Side-chain changes in a minibinder against Naegleria sulfiredoxin

The target is sulfiredoxin from Naegleria: MSSQQKYHIQVPENYVKPPTNPQPNDRLEIAYNNIQLVDINEIKKPIVPELDYCKVESLMNTIEEDYDKVPPIEALRSPSGCLYVFGGCHRFEAHKQLGKQLVKVNVRNATPLQLQMYLGSSYFTLEAEYMKEKQAREQQQ

The starting binder is: MEYYDVYVWIKNPNGSSEWVILVADIKSIEDVELLEKVLKSKGFPYKIRPRPSPFPPDDDDDDDEVLALIKRLKNQ

Structure prediction before any mutation:
């Protein structure tokens, strides 16, 4: 009987050291291709650093005056469908303090290994909890 | 002004492999260098891509995101 499958990172044959200059044709560039407004209460933010409330206040002002200037918060969607945010802590807090129901996010699908880089073993617990929540919600529909 | 994106190479259990974004829009080259040291020490293949920002400069928390990630990776 095989043991639990383990993830590992392997250097690809075509590994390229980071360039010092931008590459105009790089399809690996960041693209804001899946911007959504999502319910702030559906976002999992499991890592919360100490906040600089001067930054929060500045962002609150920008959110109210010119939301288009606020970059979307980067969100990672897990295989179970759970939406995680690891960055944008000041933007996230600014939305909360303004009482915003909806948050502008850029959604990318994430692999289990990518999420484990942020969460370590907590990934498995959080995904199991989300799947129980999701199943319970579907039974009440 | 230049911003930095950091990618990692992921090989999934199903056999697929890809460069995926780990963290984007980093303004501090010093934080990128710290993250690079951690990625090297853990053996993660990575790329760093500088680029011009598509957005005006603003106070944001990309640096806080990078520092939190560095701390998490060191503890794994």
């Amino acid at each position: 009987m095989s043991s639990q499958q383990k993830y590992h990172i392997q250097v690809p044959e075509n590994y390229v050291k980071p360039p010092t200059n931008p590459q105009p044709n790089d399809r690996l560039e960041i693209a804001y291709n899946n911007i959504q407004l999502v319910d702030i209460n559906e976002i999992k933010k499991p890592i919360v650093p100490e906040l600089d409330y001067c930054k929060v206040e500045s962002l609150m002002n920008t959110i109210e005056e010119d939301y288009d200037k606020v970059p979307p918060i980067e969100a990672l969607r897990s295989p179970s469908g759970c939406l995680y945010v690891f960055g944008g802590c000041h933007r996230f807090e600014a939305h909360k303090q303004l009482g915003k129901q909806l948050v502008k996010v850029n959604v990318r699908n994430a692999t289990p290994l990518q999420l484990q880089m942020y969460l370590g073993s907590s990934y498995f617990t959080l995904e199991a909890e989300y799947m129980k929540e999701k199943q319970a919600r579907e039974q009440q529909q | 002004m230049e911003y930095y994106d950091v990618y990692v190479w992921i090989k999934n259990p199903n056999g697929s492999s890809e460069w995926v974004i780990l963290v984007a829009d980093i303004k501090s080259i010093e934080d990128v260098e710290l993250l690079e040291k951690v990625l090297k020490s853990k053996g993660f293949p990575y790329k760093i891509r500088p680029r011009p920002s598509p957005f005006p400069p603003d106070d944001d928390d990309d640096d806080d995101e990078v520092l939190a990630l560095i701390k998490r990776l060191k503890n794994q």

All structures and binding outcomes described here are computed, not measured.

The first variant is I21L+D60Y+A68I. Binder Ile21 rests against target Ile30 and Arg108, loop residue Asp60 grazes target Lys55 and Arg91, and Ala68, in the second helix, just reaches target Ile47. Predicted affinity rises sharply, and this variant becomes the baseline. Leu21 keeps the old contacts, Tyr60 lies against target Leu59, Pro71 and Arg91, and Ile68 meets target Ile47 and Pro49. Burying more nonpolar surface probably helps, though the pose also moves and no change can take sole credit.

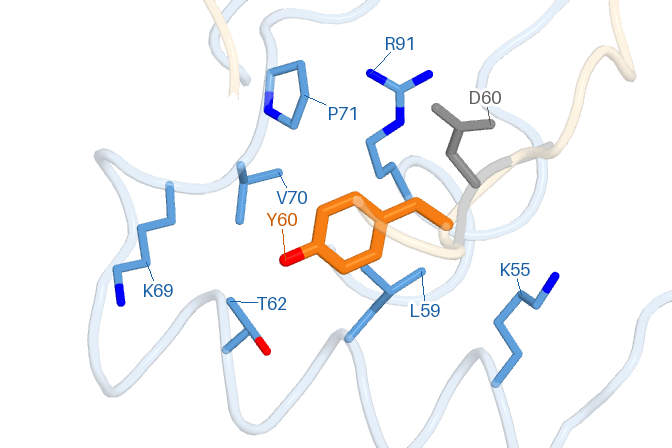
D60Y near target Leu59, Pro71 and Arg91, with the old side chain gray, the new one orange and target residues blue. Throughout, dashed lines are the polar contacts of just the one model drawn; some don't hold up in repeat predictions, and the text doesn't count them.

S16E alters a residue in the binder's second strand that has no lasting target contact. The variant ranks about level with the baseline and is set aside. Glu16 finds no partner either, which likely explains the indifference.

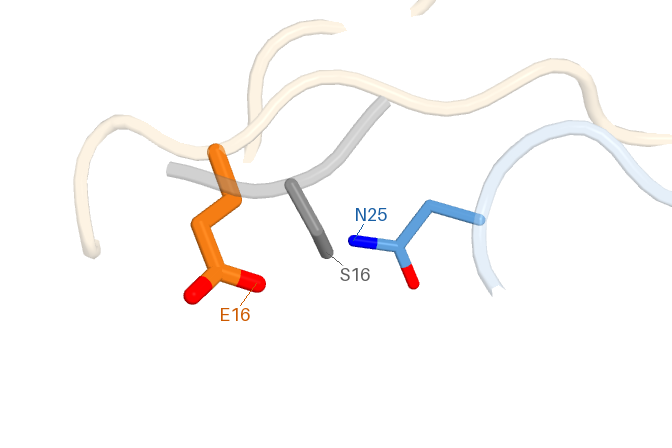
S16E with target Asn25.

In V23I+L39M+R72F, binder Val23 and Leu39 skim target Tyr118 and Met117, respectively. Arg72, in the second helix, touches target Ile47 and Tyr118 and hydrogen-bonds to the backbone of Tyr118 and Leu119. The combination is computed to be strongly unfavorable. Phe72 lies against those last two residues but cannot form the bonds, a plausible cost, while Ile23 gains nothing and Met39 loses touch.

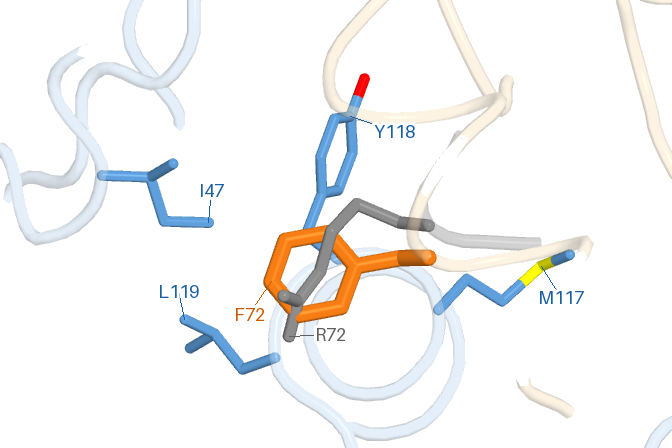
R72F with target Ile47, Met117, Tyr118 and Leu119.

R72S replaces the same backbone-bonding arginine, this time alone. Predicted affinity increases, and the change joins the baseline. Ser72 hydrogen-bonds to the backbone of target Met117 and Tyr118, and binder Leu22 gains a backbone bond to target Arg108. A short hydroxyl side chain may satisfy this helix end with less crowding and less flexibility to lose.

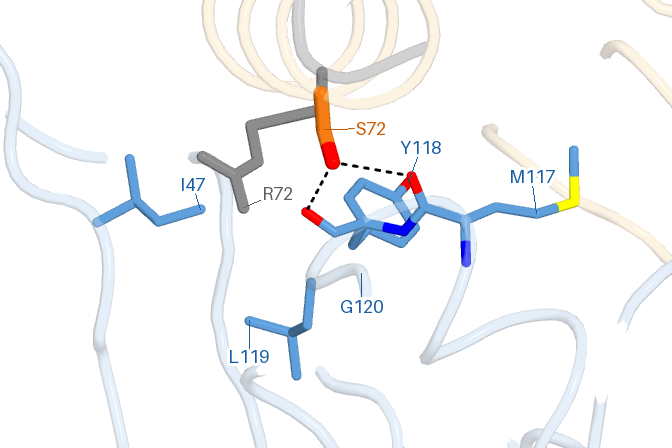
R72S with target Met117, Tyr118, Leu119 and Gly120.

Next comes W9L+L21W+F44W. Binder Trp9 covers target Pro18 and Pro19, Leu21 makes backbone bonds to target Arg108 and Gln114, and Phe44 contacts target Ile9 and Met117. This variant ranks lower. Leu9 loses the prolines, Trp44 retains only Met117, and Trp21 touches target Leu76 and Arg108 without the backbone bonds. Its bulk may push the strand out of place.

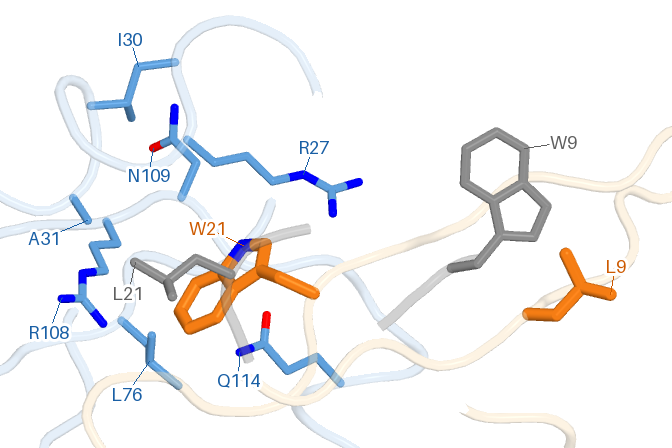
L21W and W9L, with target residues including Ile30, Leu76, Arg108 and Gln114.

D25I+R49W+L69V replaces binder Asp25, hydrogen-bonded to target Tyr32; Arg49, salt-bridged to target Asp26; and Leu69, nestled against target Met117 and Tyr118. The result is inferior by the score. Ile25 still touches Tyr32, Trp49 reaches target Pro18 and Arg27, and Val69 keeps its neighbors. The new packing may not repay the lost polar interactions.

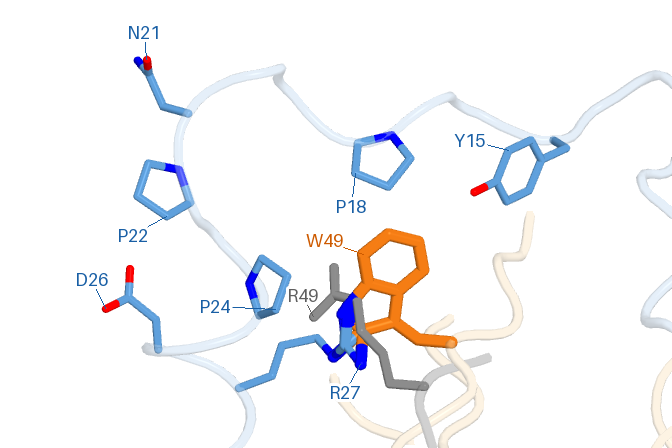
R49W with target Pro18, Asp26 and Arg27.

K11H changes a lysine in the binder's first strand that only brushes target Asn14 and Leu113. Predicted affinity holds steady, and the baseline stays. His11 makes no persistent contact, so little seems to be at stake.

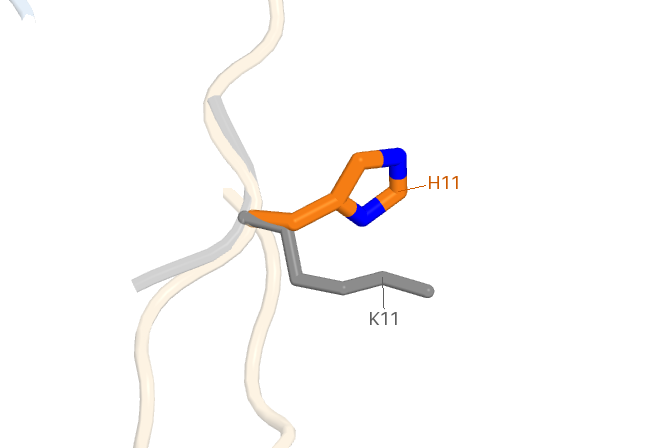
K11H, with the old binder overlaid on the new pose and no target residue near enough to draw.

L21F+L39F+K47I involves binder Leu21, beside target Arg108; Leu39, at the fringe of target Met117; and Lys47, which has no stable partner. Predicted affinity falls. Phe21 keeps its backbone bonds and adds target Ala31, Phe39 remains marginal, and Ile47 reaches target Pro22. However, the binder shifts and its Leu22 loses the bond to Arg108, perhaps because the ring at 21 fits poorly.

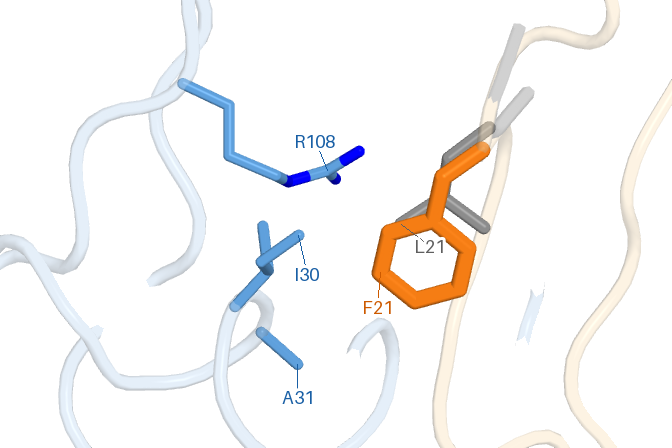
L21F with target Ile30, Ala31 and Arg108.

W9F+F44Y+R51Y revisits binder Trp9, on the target prolines, and Phe44, on target Ile9 and Met117, along with Arg51, which grazes target Ala31 and Tyr32. The effect is computed to be roughly neutral, and the changes are dropped. Phe9 loses contact and Tyr44 keeps only Met117, but Tyr51 hydrogen-bonds to target Arg27, which also forms salt bridges with binder Asp5 and Asp25. Gains and losses may cancel.

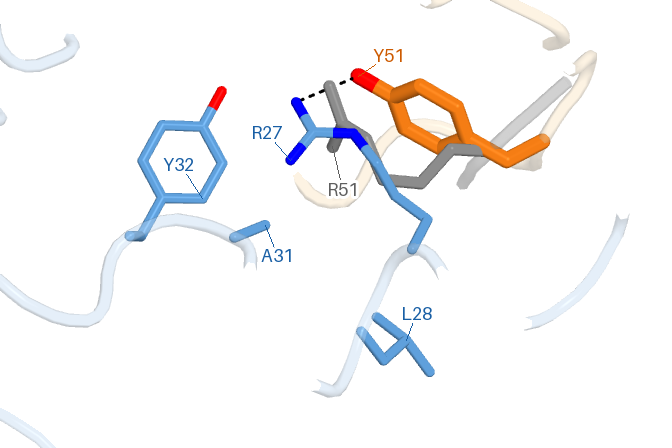
R51Y with target Arg27, Leu28, Ala31 and Tyr32.

D64V changes an aspartate in the binder's second helix that sits against target Gly87 and hydrogen-bonds to the backbone of Gly88 and Cys89. Predicted affinity decreases steeply. Val64 touches target Pro49 and Cys89, but the bonds vanish and the pose moves. Backbone NH groups at the start of a helix welcome a carboxylate, and a hydrocarbon probably leaves them unsatisfied.

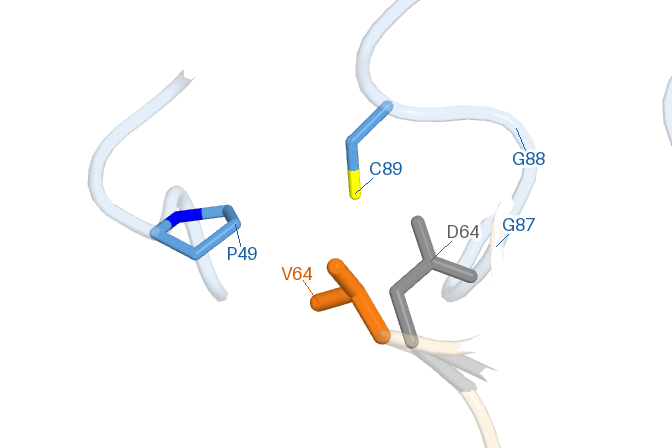
D64V with target Pro49, Gly87, Gly88 and Cys89.

I68V shortens the binder side chain resting on target Ile47. The variant is equivalent by the score, so isoleucine stays. Val68 contacts target Ile47 and Phe86, suggesting that either branched residue serves.

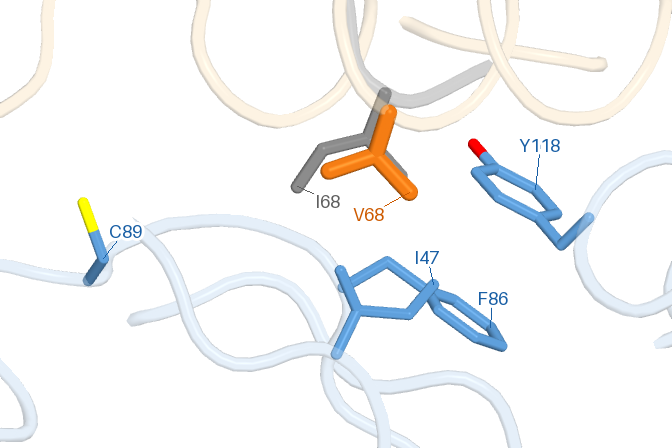
I68V with target Ile47, Phe86, Cys89 and Tyr118.

In E18M+G43D+E65K, binder Glu18 barely reaches target Thr111 and Gly43 has no regular contact, while Glu65 touches target Gly87 and hydrogen-bonds to Tyr118. This set ranks far lower. Met18 and Asp43 find no partners. Lys65 forms a salt bridge with target Glu74 but gives up Tyr118, and the binder moves. The charge reversal is a likely contributor, though it is not tested alone.

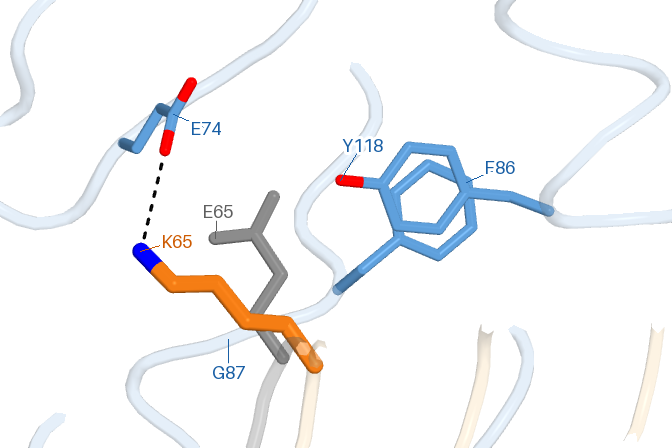
E65K with target Glu74, Phe86, Gly87 and Tyr118.

L21E+P52E+D64E places glutamate at binder Leu21, next to target Arg108; at Pro52, which lacks a steady contact; and at Asp64, bonded to the backbone of target Gly88 and Cys89. Predicted affinity falls a long way. Glu21 gains salt bridges with target Arg27 and Arg108, Glu52 stays unpaired, and Glu64 touches only target Pro49. Like valine, it loses the backbone bonds, suggesting that aspartate's length matters as well as its charge.

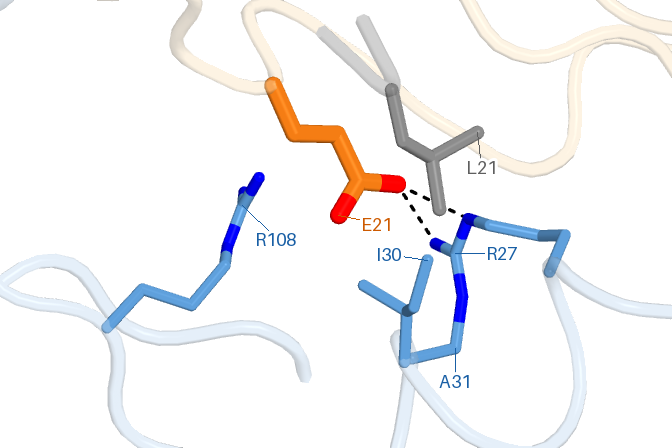
L21E with target Arg27, Ile30, Ala31 and Arg108.

K11Y+F44L+Q76I changes the binder's peripheral Lys11, its Phe44 on target Ile9 and Met117, and its terminal Gln76, which hydrogen-bonds to the backbone of target Gln116 and Met117. It is computed to be unfavorable. Tyr11 reaches target Val11 and Ile76 meets target Tyr7, but Leu44 disengages and the terminal bonds disappear. Either loss could outweigh the new contacts.

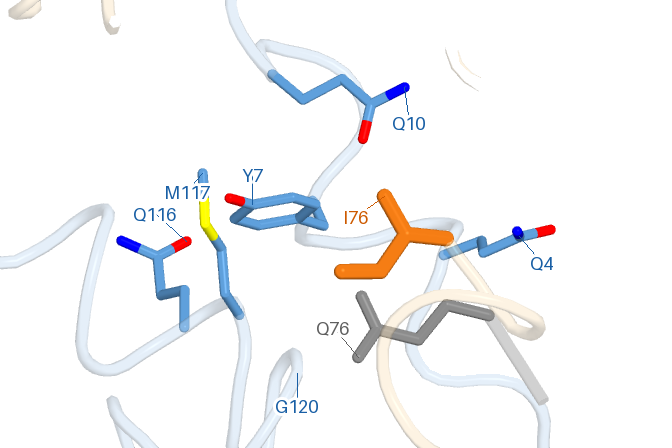
Q76I with target Tyr7, Gln116, Met117 and Gly120.

D25N neutralizes a binder aspartate that hydrogen-bonds to target Tyr32 and lies near the like-charged target Glu74. Predicted affinity is essentially unchanged, and the baseline stands. Asn25 preserves the bond, so the repulsion it removes was probably minor.

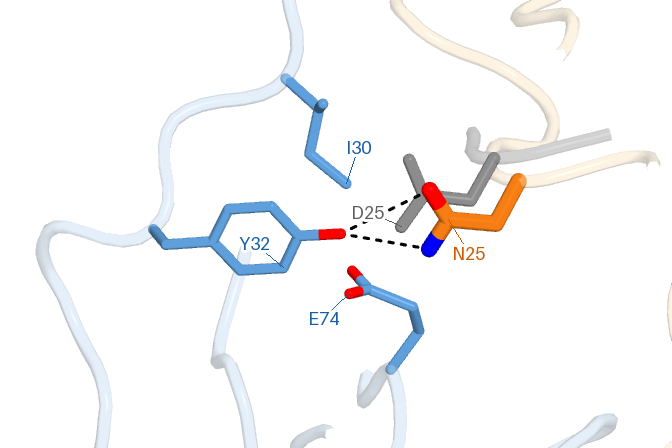
D25N with target Ile30, Tyr32 and Glu74.

I68A returns the binder residue on target Ile47 to its starting identity. The variant ranks lower. Ala68 still touches Ile47, but a methyl group presumably fills the space less well than isoleucine or valine.

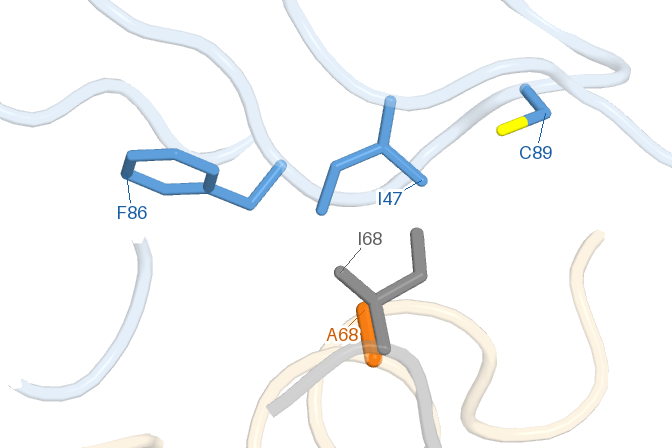
I68A with target Ile47, Phe86 and Cys89.

The best design overall carries I21L+D60Y+A68I+R72S. It ranks far higher than the starting binder, and its interface is confidently predicted.

Its sequence is: MEYYDVYVWIKNPNGSSEWVLLVADIKSIEDVELLEKVLKSKGFPYKIRPRPSPFPPDDYDDDDEVLILIKSLKNQ

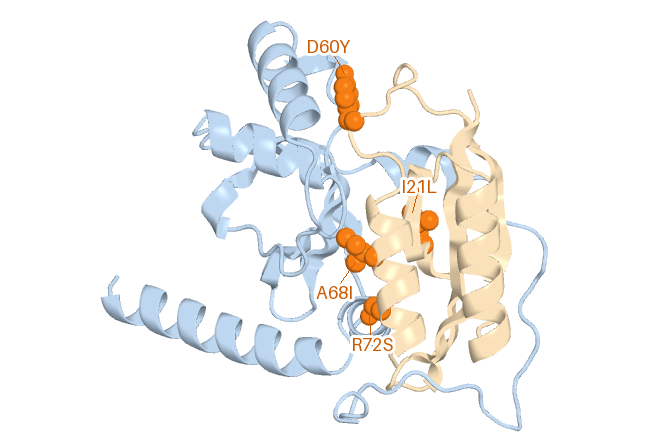
The final complex, with the target pale blue, the binder pale orange and the changed side chains as orange spheres.

The predictions favor a binder that satisfies this target's exposed backbone and covers the nonpolar patches nearby. The clearest preferences, each tested alone, are in the binder's second helix: aspartate at 64 for the backbone of target Gly88 and Cys89, a branched hydrophobic residue at 68 against target Ile47, and serine over arginine at 72 for the backbone of target Met117 and Tyr118.

Evidence from combined changes also favors binder Tyr60 against target Leu59, Pro71 and Arg91, Leu21 on the strand that bonds to target Arg108 and Gln114, an aromatic ring at 44 against target Met117, and polar partners at 49, 65 and 76. Binder Asp61, never varied, makes further bonds to target Cys89, His90 and Arg91. Binder positions 11 and 16 appear tolerant, and 25 accepts aspartate or asparagine.

The predictions argue against large rings at binder position 21, alanine at 68, and replacing backbone-bonding side chains with hydrophobic ones. New salt bridges do not rescue the variants that give up established hydrogen bonds at 64 or 65.